# An antibody Fv against a DUF2795 protein from Robbsia

Our starting design is an antibody Fv that sits mainly against a helical face of a DUF2795 domain-containing protein from Robbsia. Every structure and outcome here is computed, and none is measured.

The target, possibly one domain of the protein: MATGFHADGQGKPDSMSANLQAALATVSFPANKDRVMDAARESGVSNDVLIALDGLPETDYADADALLHALG

The starting design, with each chain numbered sequentially: VH: QVQLQQPGAELVKPGASVKLSCKASGYTFTRDFIHWVKQRPGRGLEWIGRILPLIDYIKYNEKFKSKATLTVDKPSSTAYMQLSSLTSEDSAVYYCARETNDGGVKEFYWGQGTTLTVSS VL: QAVVTQESALTTSPGETVTLTCRSSTGAVTTSNHVNWVQEKPDHLFTGLIGGTSNRMPGVPARFSGSLIGDKAALTITGAQTEDEAIYFCALYINSLWVFGGGTKLTVL

Predicted complex (target, then binder):
């Protein structure tokens, strides 16, 4: 299947979105970056997704859409 | 295949600290987790913690939070675990292990372990 | 706290099929636990055998296979050989932590 949206520093939104959306469904928002990263690792996203999440601003994200928009 | 090199043995005195090393080769060191595991005879294996070197994303087993400190030196592709305030309970074999995460599937590649002896 | 339980010891003979099991106190073992099996031979020689429940690691003989059987993970050695005498550990990913079983001492012959 398609690589994540950061294959070699870039990702494909559809496959990354499915795995990441499954992770975000387990998160109680609003949530900070650390909570999202822990959920993402538990849900089996690639390490490239974790690295991308670490690049997000340190703030509280109101919902999954706000977080996904911040990722681009 | 041997991707992680650890010194075979360390001998230290009680009360001291030690920094155990784990030198990686043959893969992109910064993008896979490095785990540390303690083995004592009759006590099985205990997971200590993990670090993702590129971003210093670290988790510890709560039992080891006050004992162990995980760090990396990215230029030398070397992971370290410092153990503080050593006692005889810290005498053990310590392994580092690489965790690959292909498609979310987690698999370990092991170093050969360092035997730490804390001798009074 | 999660506890992972393995048989303490098993005895088999060369040519026999033997199955080692790995049980979790938190419930049935699934692929989300990413079962890993590790062989320890004398002088602390660790060899990863199985990752991700059933994926044989590079260089591992085909006689080793990993699976889920009922609520447990299993390592099956089909046609055990004398060099398979070792201690076998399983590791389970549970709630963002790795938990190891106590190990099974396999005696061959």
């Amino acid at each position: 299947m398609a690589t994540g949206f950061h294959a070699d520093g870039q990702g494909k939104p559809d496959s990354m979105s499915a795995n990441l959306q499954a992770a975000l469904a387990t998160v109680s928002f609003p949530a900070n970056k650390d909570r999202v990263m822990d959920a993402a690792r538990e849900s089996g996203v690639s390490n490239d997704v974790l690295i991308a999440l670490d690049g997000l601003p340190e703030t509280d994200y109101a919902d999954a859409d706000a977080l996904l928009h911040a990722l681009g | 295949q041997v991707q992680l090199q650890q010194p075979g043995a360390e001998l230290v005195k009680p009360g001291a600290s030690v920094k155990l090393s784990c030198k990686a080769s043959g893969y992109t060191f910064t993008r896979d987790f490095i785990h540390w595991v303690k083995q004592r005879p009759g006590r099985g294996l205990e997971w200590i913690g993990r670090i993702l070197p590129l971003i210093d994303y670290i988790k510890y087993n709560e039992k080891f939070k006050s004992k162990a400190t995980l760090t990396v030196d990215k230029p030398s592709s070397t992971a370290y675990m410092q153990l503080s305030s050593l006692t005889s309970e810290d005498s053990a074999v310590y392994y580092c292990a690489r965790e690959t995460n292909d498609g979310g599937v987690k698999e370990f590649y092991w170093g050969q372990g360092t035997t730490l002896t804390v001798s009074s | 706290q999660a506890v992972v339980t393995q048989e303490s010891a098993l005895t088999t003979s060369p040519g026999e099929t033997v199955t080692l099991t790995c049980r979790s106190s938190t419930g049935a073992v699934t692929t989300s636990n990413h079962v890993n099996w590790v062989q320890e031979k004398p002088d602390h020689l660790f060899t990863g055998l199985i990752g991700g429940t059933s994926n044989r690691m590079p260089g591992v003989p085909a006689r080793f296979s990993g699976s889920l059987i009922g609520d447990k993970a299993a390592l099956t050695i089909t046609g055990a050989q004398t060099e398979d005498e070792a201690i076998y550990f399983c590791a389970l990913y549970i709630n963002s932590l790795w938990v190891f079983g106590g190990g099974t001492k396999l005696t061959v012959l």

Target Arg41 lies amid the contacts. It forms a salt bridge with heavy-chain Glu99, hydrogen-bonds to light-chain Tyr93, and packs against heavy-chain Phe33, Arg50 and Lys106. Heavy-chain Leu54 and Ile55 cover target Ile51, while heavy-chain Asn101 hydrogen-bonds to target Asn47 and the Val45 backbone.

Each round is compared with the working design, the best so far.

## 1. Heavy-chain K59I

With K59I in CDR-H2, the antibody is predicted to bind more weakly. Lys59 forms a salt bridge with target Asp38, which isoleucine cannot do. The variant has no reliable pose, so the lost charge pair is only a likely cause.

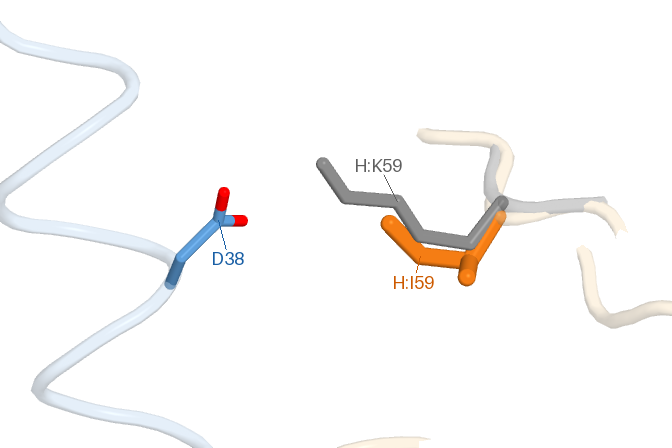
Heavy-chain K59I overlaid on the earlier pose near target Asp38, with the old side chain gray, the new one orange and target residues blue. The close-ups each come from a single predicted structure, whose polar contacts are dashed; the text counts only contacts that most of the models share.

## 2. Heavy-chain R31F

R31F, in CDR-H1, makes a poorer predicted binder. Arg31 pairs with target Asp48, packs against Ile51 and hydrogen-bonds through its backbone to Asn47. The variant's placement is uncertain, but a rigid ring may fit this partly polar spot badly.

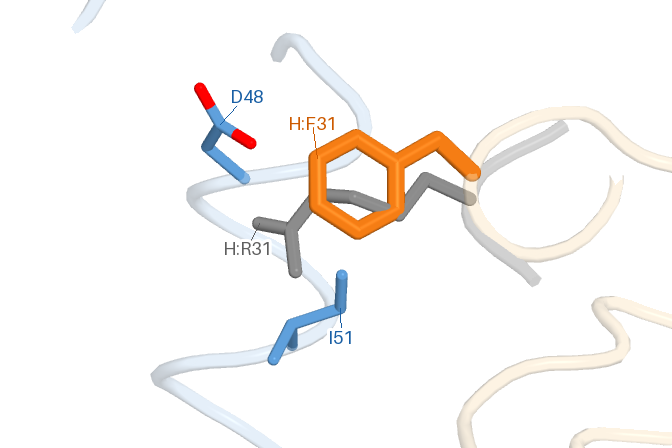
Heavy-chain R31F with target Asp48 and Ile51.

## 3. Heavy-chain K59N

The K59N variant is inferior by the score and has no dependable pose. Asparagine is polar, but short and neutral. Together with isoleucine, it suggests that target Asp38 favors a long, positively charged partner.

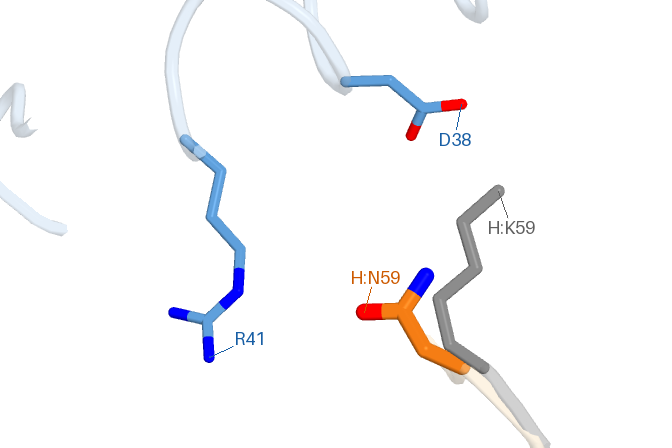
Heavy-chain K59N overlaid on the earlier pose near target Asp38 and Arg41.

## 4. Heavy-chain F33Y

F33Y, in CDR-H1, weakens predicted binding. Phe33 nestles against target Arg41, Asn47 and Leu50. An added hydroxyl may lack room or a partner there, though the variant's pose is too uncertain to tell.

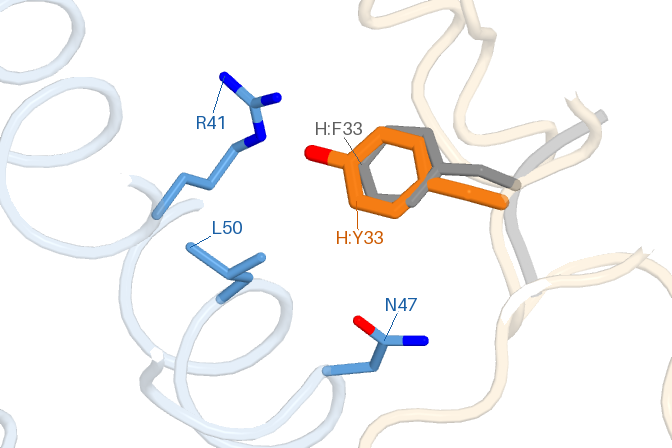
Heavy-chain F33Y with target Arg41, Asn47 and Leu50.

## 5. Heavy-chain Y57V

Y57V, in CDR-H2, yields a poorer predicted binder. Tyr57 lies against target Met37 and hydrogen-bonds to Asp38. No trustworthy pose emerges, but valine has neither that reach nor a side-chain hydrogen-bond donor.

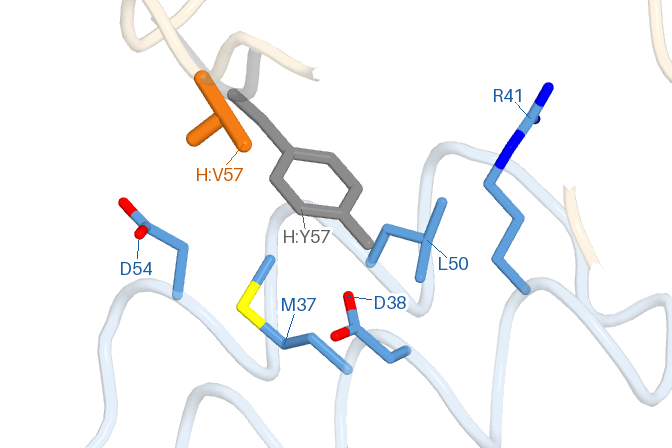
Heavy-chain Y57V overlaid on the earlier pose near target Met37, Asp38, Arg41, Leu50 and Asp54.

## 6. Heavy-chain R31K

R31K leaves predicted binding about the same. Lysine, also long and positive, reproduces arginine's contacts with target Asn47, Asp48 and Ile51. The working design keeps Arg31.

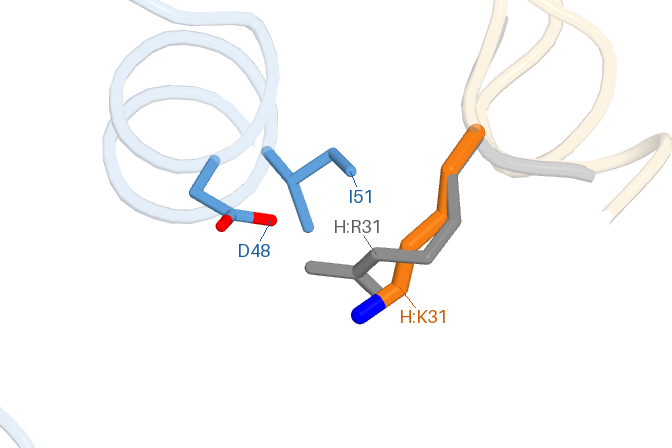
Heavy-chain R31K with target Asp48 and Ile51.

## 7. Heavy-chain R50N

With R50N in CDR-H2, the antibody is predicted to bind far more tightly. Arg50 presses one positive charge against another, target Arg41, whereas the small, neutral asparagine only grazes it. Relief of that repulsion probably explains the gain, which comes even though light-chain Tyr93 loses its hydrogen bond to Arg41. Asn50 enters the working design.

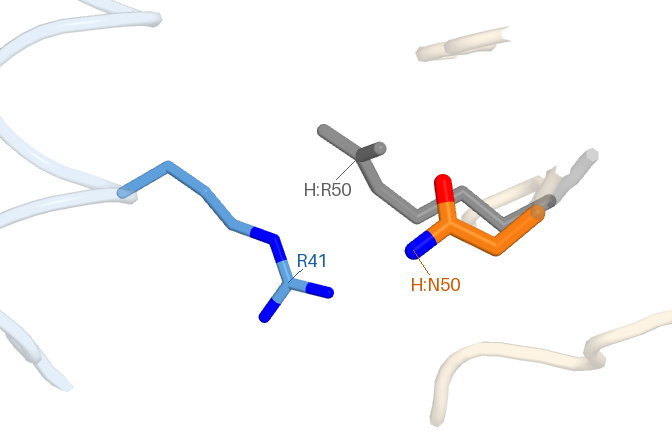
Heavy-chain R50N with target Arg41.

## 8. Heavy-chain L52S

L52S, also in CDR-H2, gives a much poorer predicted binder, with no settled pose. Leu52 only brushes target Asn47, Leu50 and Ile51, so its direct contacts hardly explain the drop. Perhaps its bulk supports the loop.

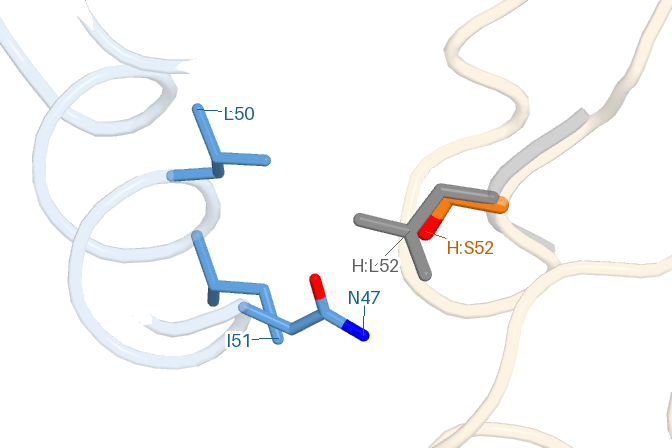
Heavy-chain L52S overlaid on the earlier pose near target Asn47, Leu50 and Ile51.

## 9. Heavy-chain R31G

Predicted binding falls sharply with R31G. Glycine has no side chain to offer target Asp48 or Ile51, and it may loosen the backbone that bonds to Asn47. The variant cannot be placed reliably enough to separate these effects.

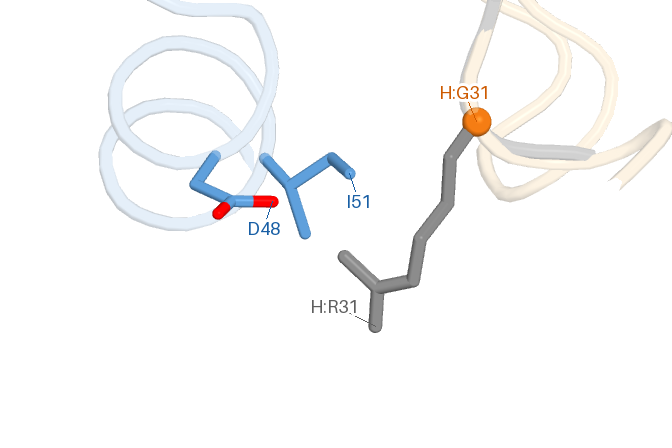
Heavy-chain R31G with target Asp48 and Ile51.

## 10. Heavy-chain R31T

R31T is about level by the score, and Arg31 stays. Threonine gives up the salt bridge to target Asp48 but keeps the Ile51 packing and the backbone bond to Asn47. So the charge appears dispensable: what arginine, lysine and threonine share is a nonaromatic side chain that can rest on Ile51.

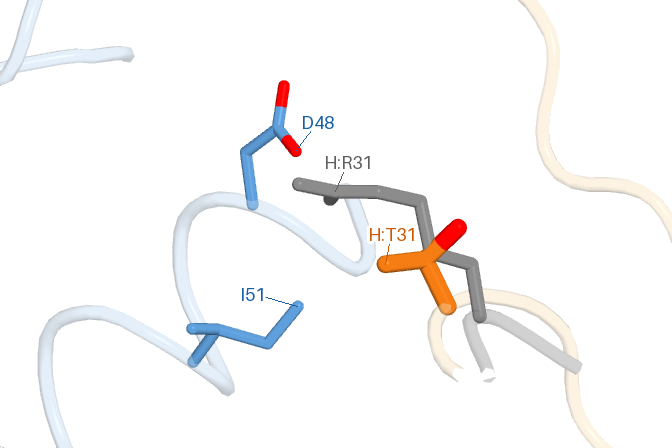
Heavy-chain R31T with target Asp48 and Ile51.

## 11. Light-chain N95K/S96K

The CDR-L3 pair N95K/S96K produces a better predicted binder. In the working design, Asn95 skims target Glu42, and Ser96 skims Asp38 and Glu42. Now Lys96 packs against Asp38 and forms a salt bridge with it, while Lys95 makes no lasting contact. Positive charge plausibly suits this acidic patch, but neither substitution is tested alone. Both are carried forward.

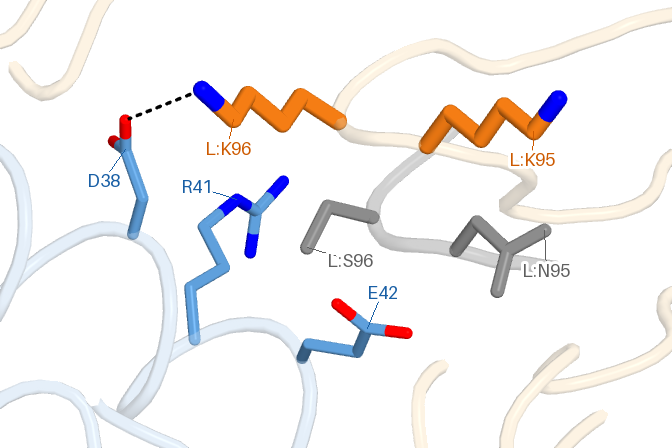
Light-chain N95K/S96K with target Asp38, Arg41 and Glu42.

## 12. Heavy-chain Y57F

Y57F is predicted to bind much more weakly. The ring still lies against target Met37 and Arg41, but the hydrogen bond to Asp38 disappears with the hydroxyl. Elsewhere, heavy-chain Asn50 gains a hydrogen bond to Arg41, while two are lost: heavy-chain Asn101 to target Asn47, and light-chain His34 to the target Glu42 backbone. Packing alone seems insufficient at this position.

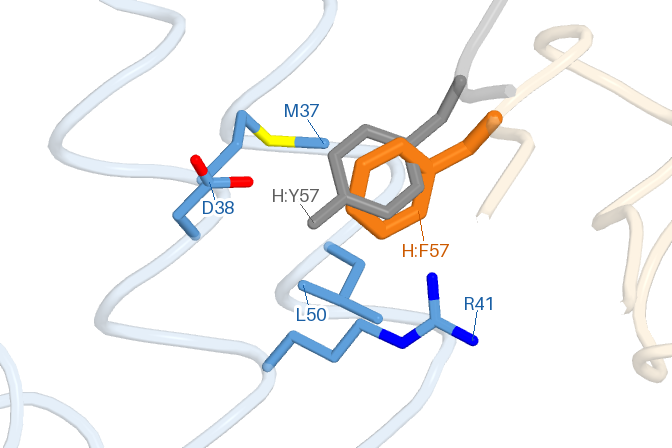
Heavy-chain Y57F with target Met37, Asp38, Arg41 and Leu50.

## 13. Heavy-chain I55K

I55K, in CDR-H2, is far inferior by the score. Ile55 packs against target Ile51 and Asp54, whereas lysine makes only glancing contact with Asp54 and no salt bridge. Heavy-chain Asp32 gains a hydrogen bond to target Asn47, but heavy-chain Phe33 stops packing against that residue. Despite the nearby acid, this spot appears to favor hydrophobic contact.

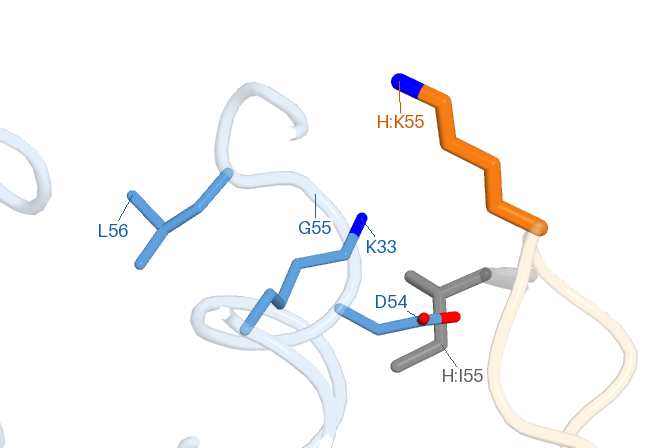
Heavy-chain I55K, with the old binder overlaid on the new pose, near target Lys33, Asp54, Gly55 and Leu56.

## 14. Heavy-chain Y57W

With Y57W, the antibody is predicted to bind more tightly. Tryptophan keeps the packing on target Met37 and Arg41, extends it to Asp38 and Leu50, and hydrogen-bonds to Asp34 in place of Asp38. Tyrosine and tryptophan both combine a broad ring with a donor, which likely sets them apart from valine and phenylalanine. Trp57 joins the working design.

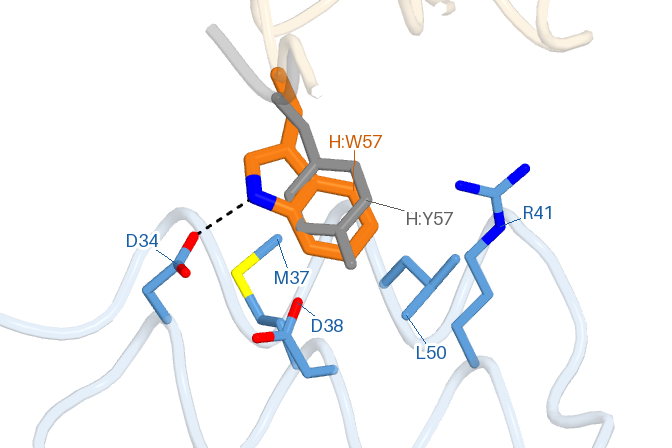
Heavy-chain Y57W with target Asp34, Met37, Asp38, Arg41 and Leu50.

## 15. Heavy-chain G104S/light-chain Y93R

Combining G104S in CDR-H3 with Y93R in CDR-L3 makes a far poorer predicted binder, whose pose is unresolved. Heavy-chain Gly104 lightly touches target Gly44, and light-chain Tyr93 packs against target Arg41 and Glu42. The new arginine could repel Arg41, or serine could strain its loop; we cannot assign the loss to either.

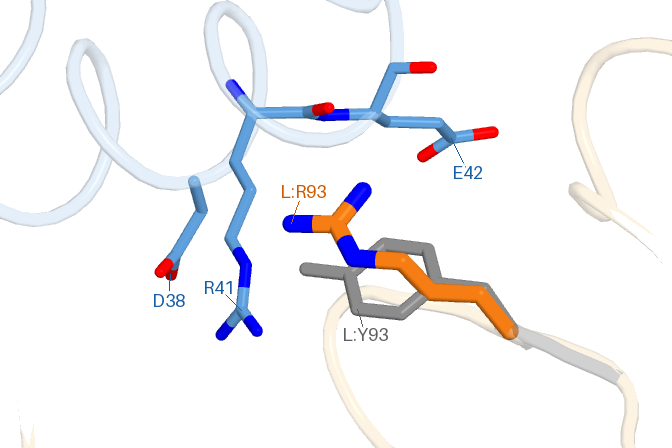
Light-chain Y93R overlaid on the earlier pose near target Asp38, Arg41 and Glu42.

## 16. Heavy-chain R31Y/D102W

R31Y/D102W weakens predicted binding. Tyr31 keeps the contacts with target Asn47 and Ile51 and adds His6, but loses the Asp48 salt bridge. In CDR-H3, Trp102 trades aspartate's salt bridge with target Lys12 for packing on Thr3, Phe5 and His6. The new contacts near the target's N-terminus apparently do not compensate, though the two substitutions' effects cannot be separated.

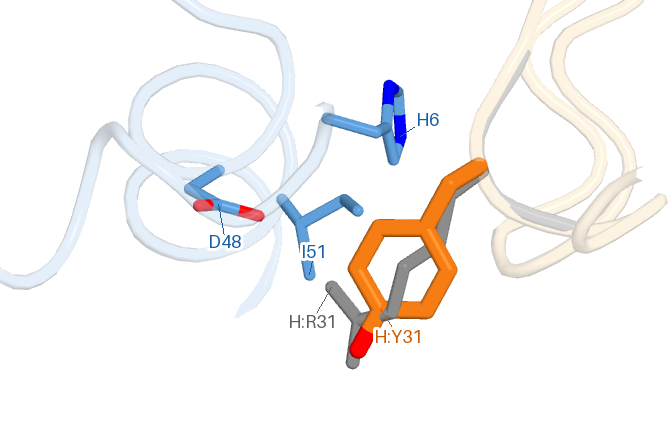
Heavy-chain R31Y, with the old binder overlaid on the new pose, near target His6, Asp48 and Ile51.

## What this target wants from a binder

The best design comes from round 14 and carries heavy-chain R50N/Y57W and light-chain N95K/S96K. It is predicted to bind far more tightly than the start, with a confidently modelled interface.

Its sequence: VH: QVQLQQPGAELVKPGASVKLSCKASGYTFTRDFIHWVKQRPGRGLEWIGNILPLIDWIKYNEKFKSKATLTVDKPSSTAYMQLSSLTSEDSAVYYCARETNDGGVKEFYWGQGTTLTVSS VL: QAVVTQESALTTSPGETVTLTCRSSTGAVTTSNHVNWVQEKPDHLFTGLIGGTSNRMPGVPARFSGSLIGDKAALTITGAQTEDEAIYFCALYIKKLWVFGGGTKLTVL

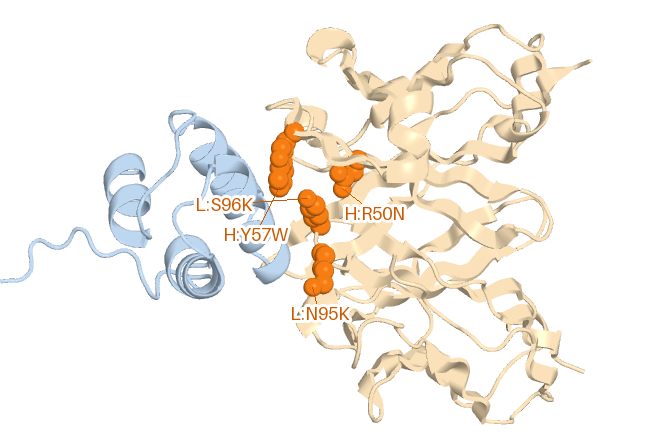
The final complex, with the target pale blue, the binder pale orange and side chains that differ from the start as orange spheres.

Around target Arg41, the predictions favor acidic and aromatic neighbors, namely heavy-chain Glu99 and Phe33 and light-chain Tyr93, with a small neutral residue at heavy-chain 50. Heavy-chain Lys106 remains a nearby like charge whose replacement is untested.

At target Asp34 and Asp38, they favor positive charge and hydrogen-bond donors. Heavy-chain Lys59 now pairs with both acids, and light-chain Lys96 packs against Asp38, though without its earlier salt bridge. Heavy-chain 57 does best with a large ring bearing a donor.

Over target Ile51, they favor hydrophobic cover from heavy-chain Leu54 and Ile55, with leucine kept at 52 and arginine, lysine or threonine at 31. Heavy-chain Asn101 and Asp102 add polar links to target Asn47 and Lys12.

On the heavy chain, the predictions argue against arginine at 50, a neutral residue at 59, a side chain without a donor at 57, lysine at 55, serine at 52, tyrosine at 33, and glycine or phenylalanine at 31.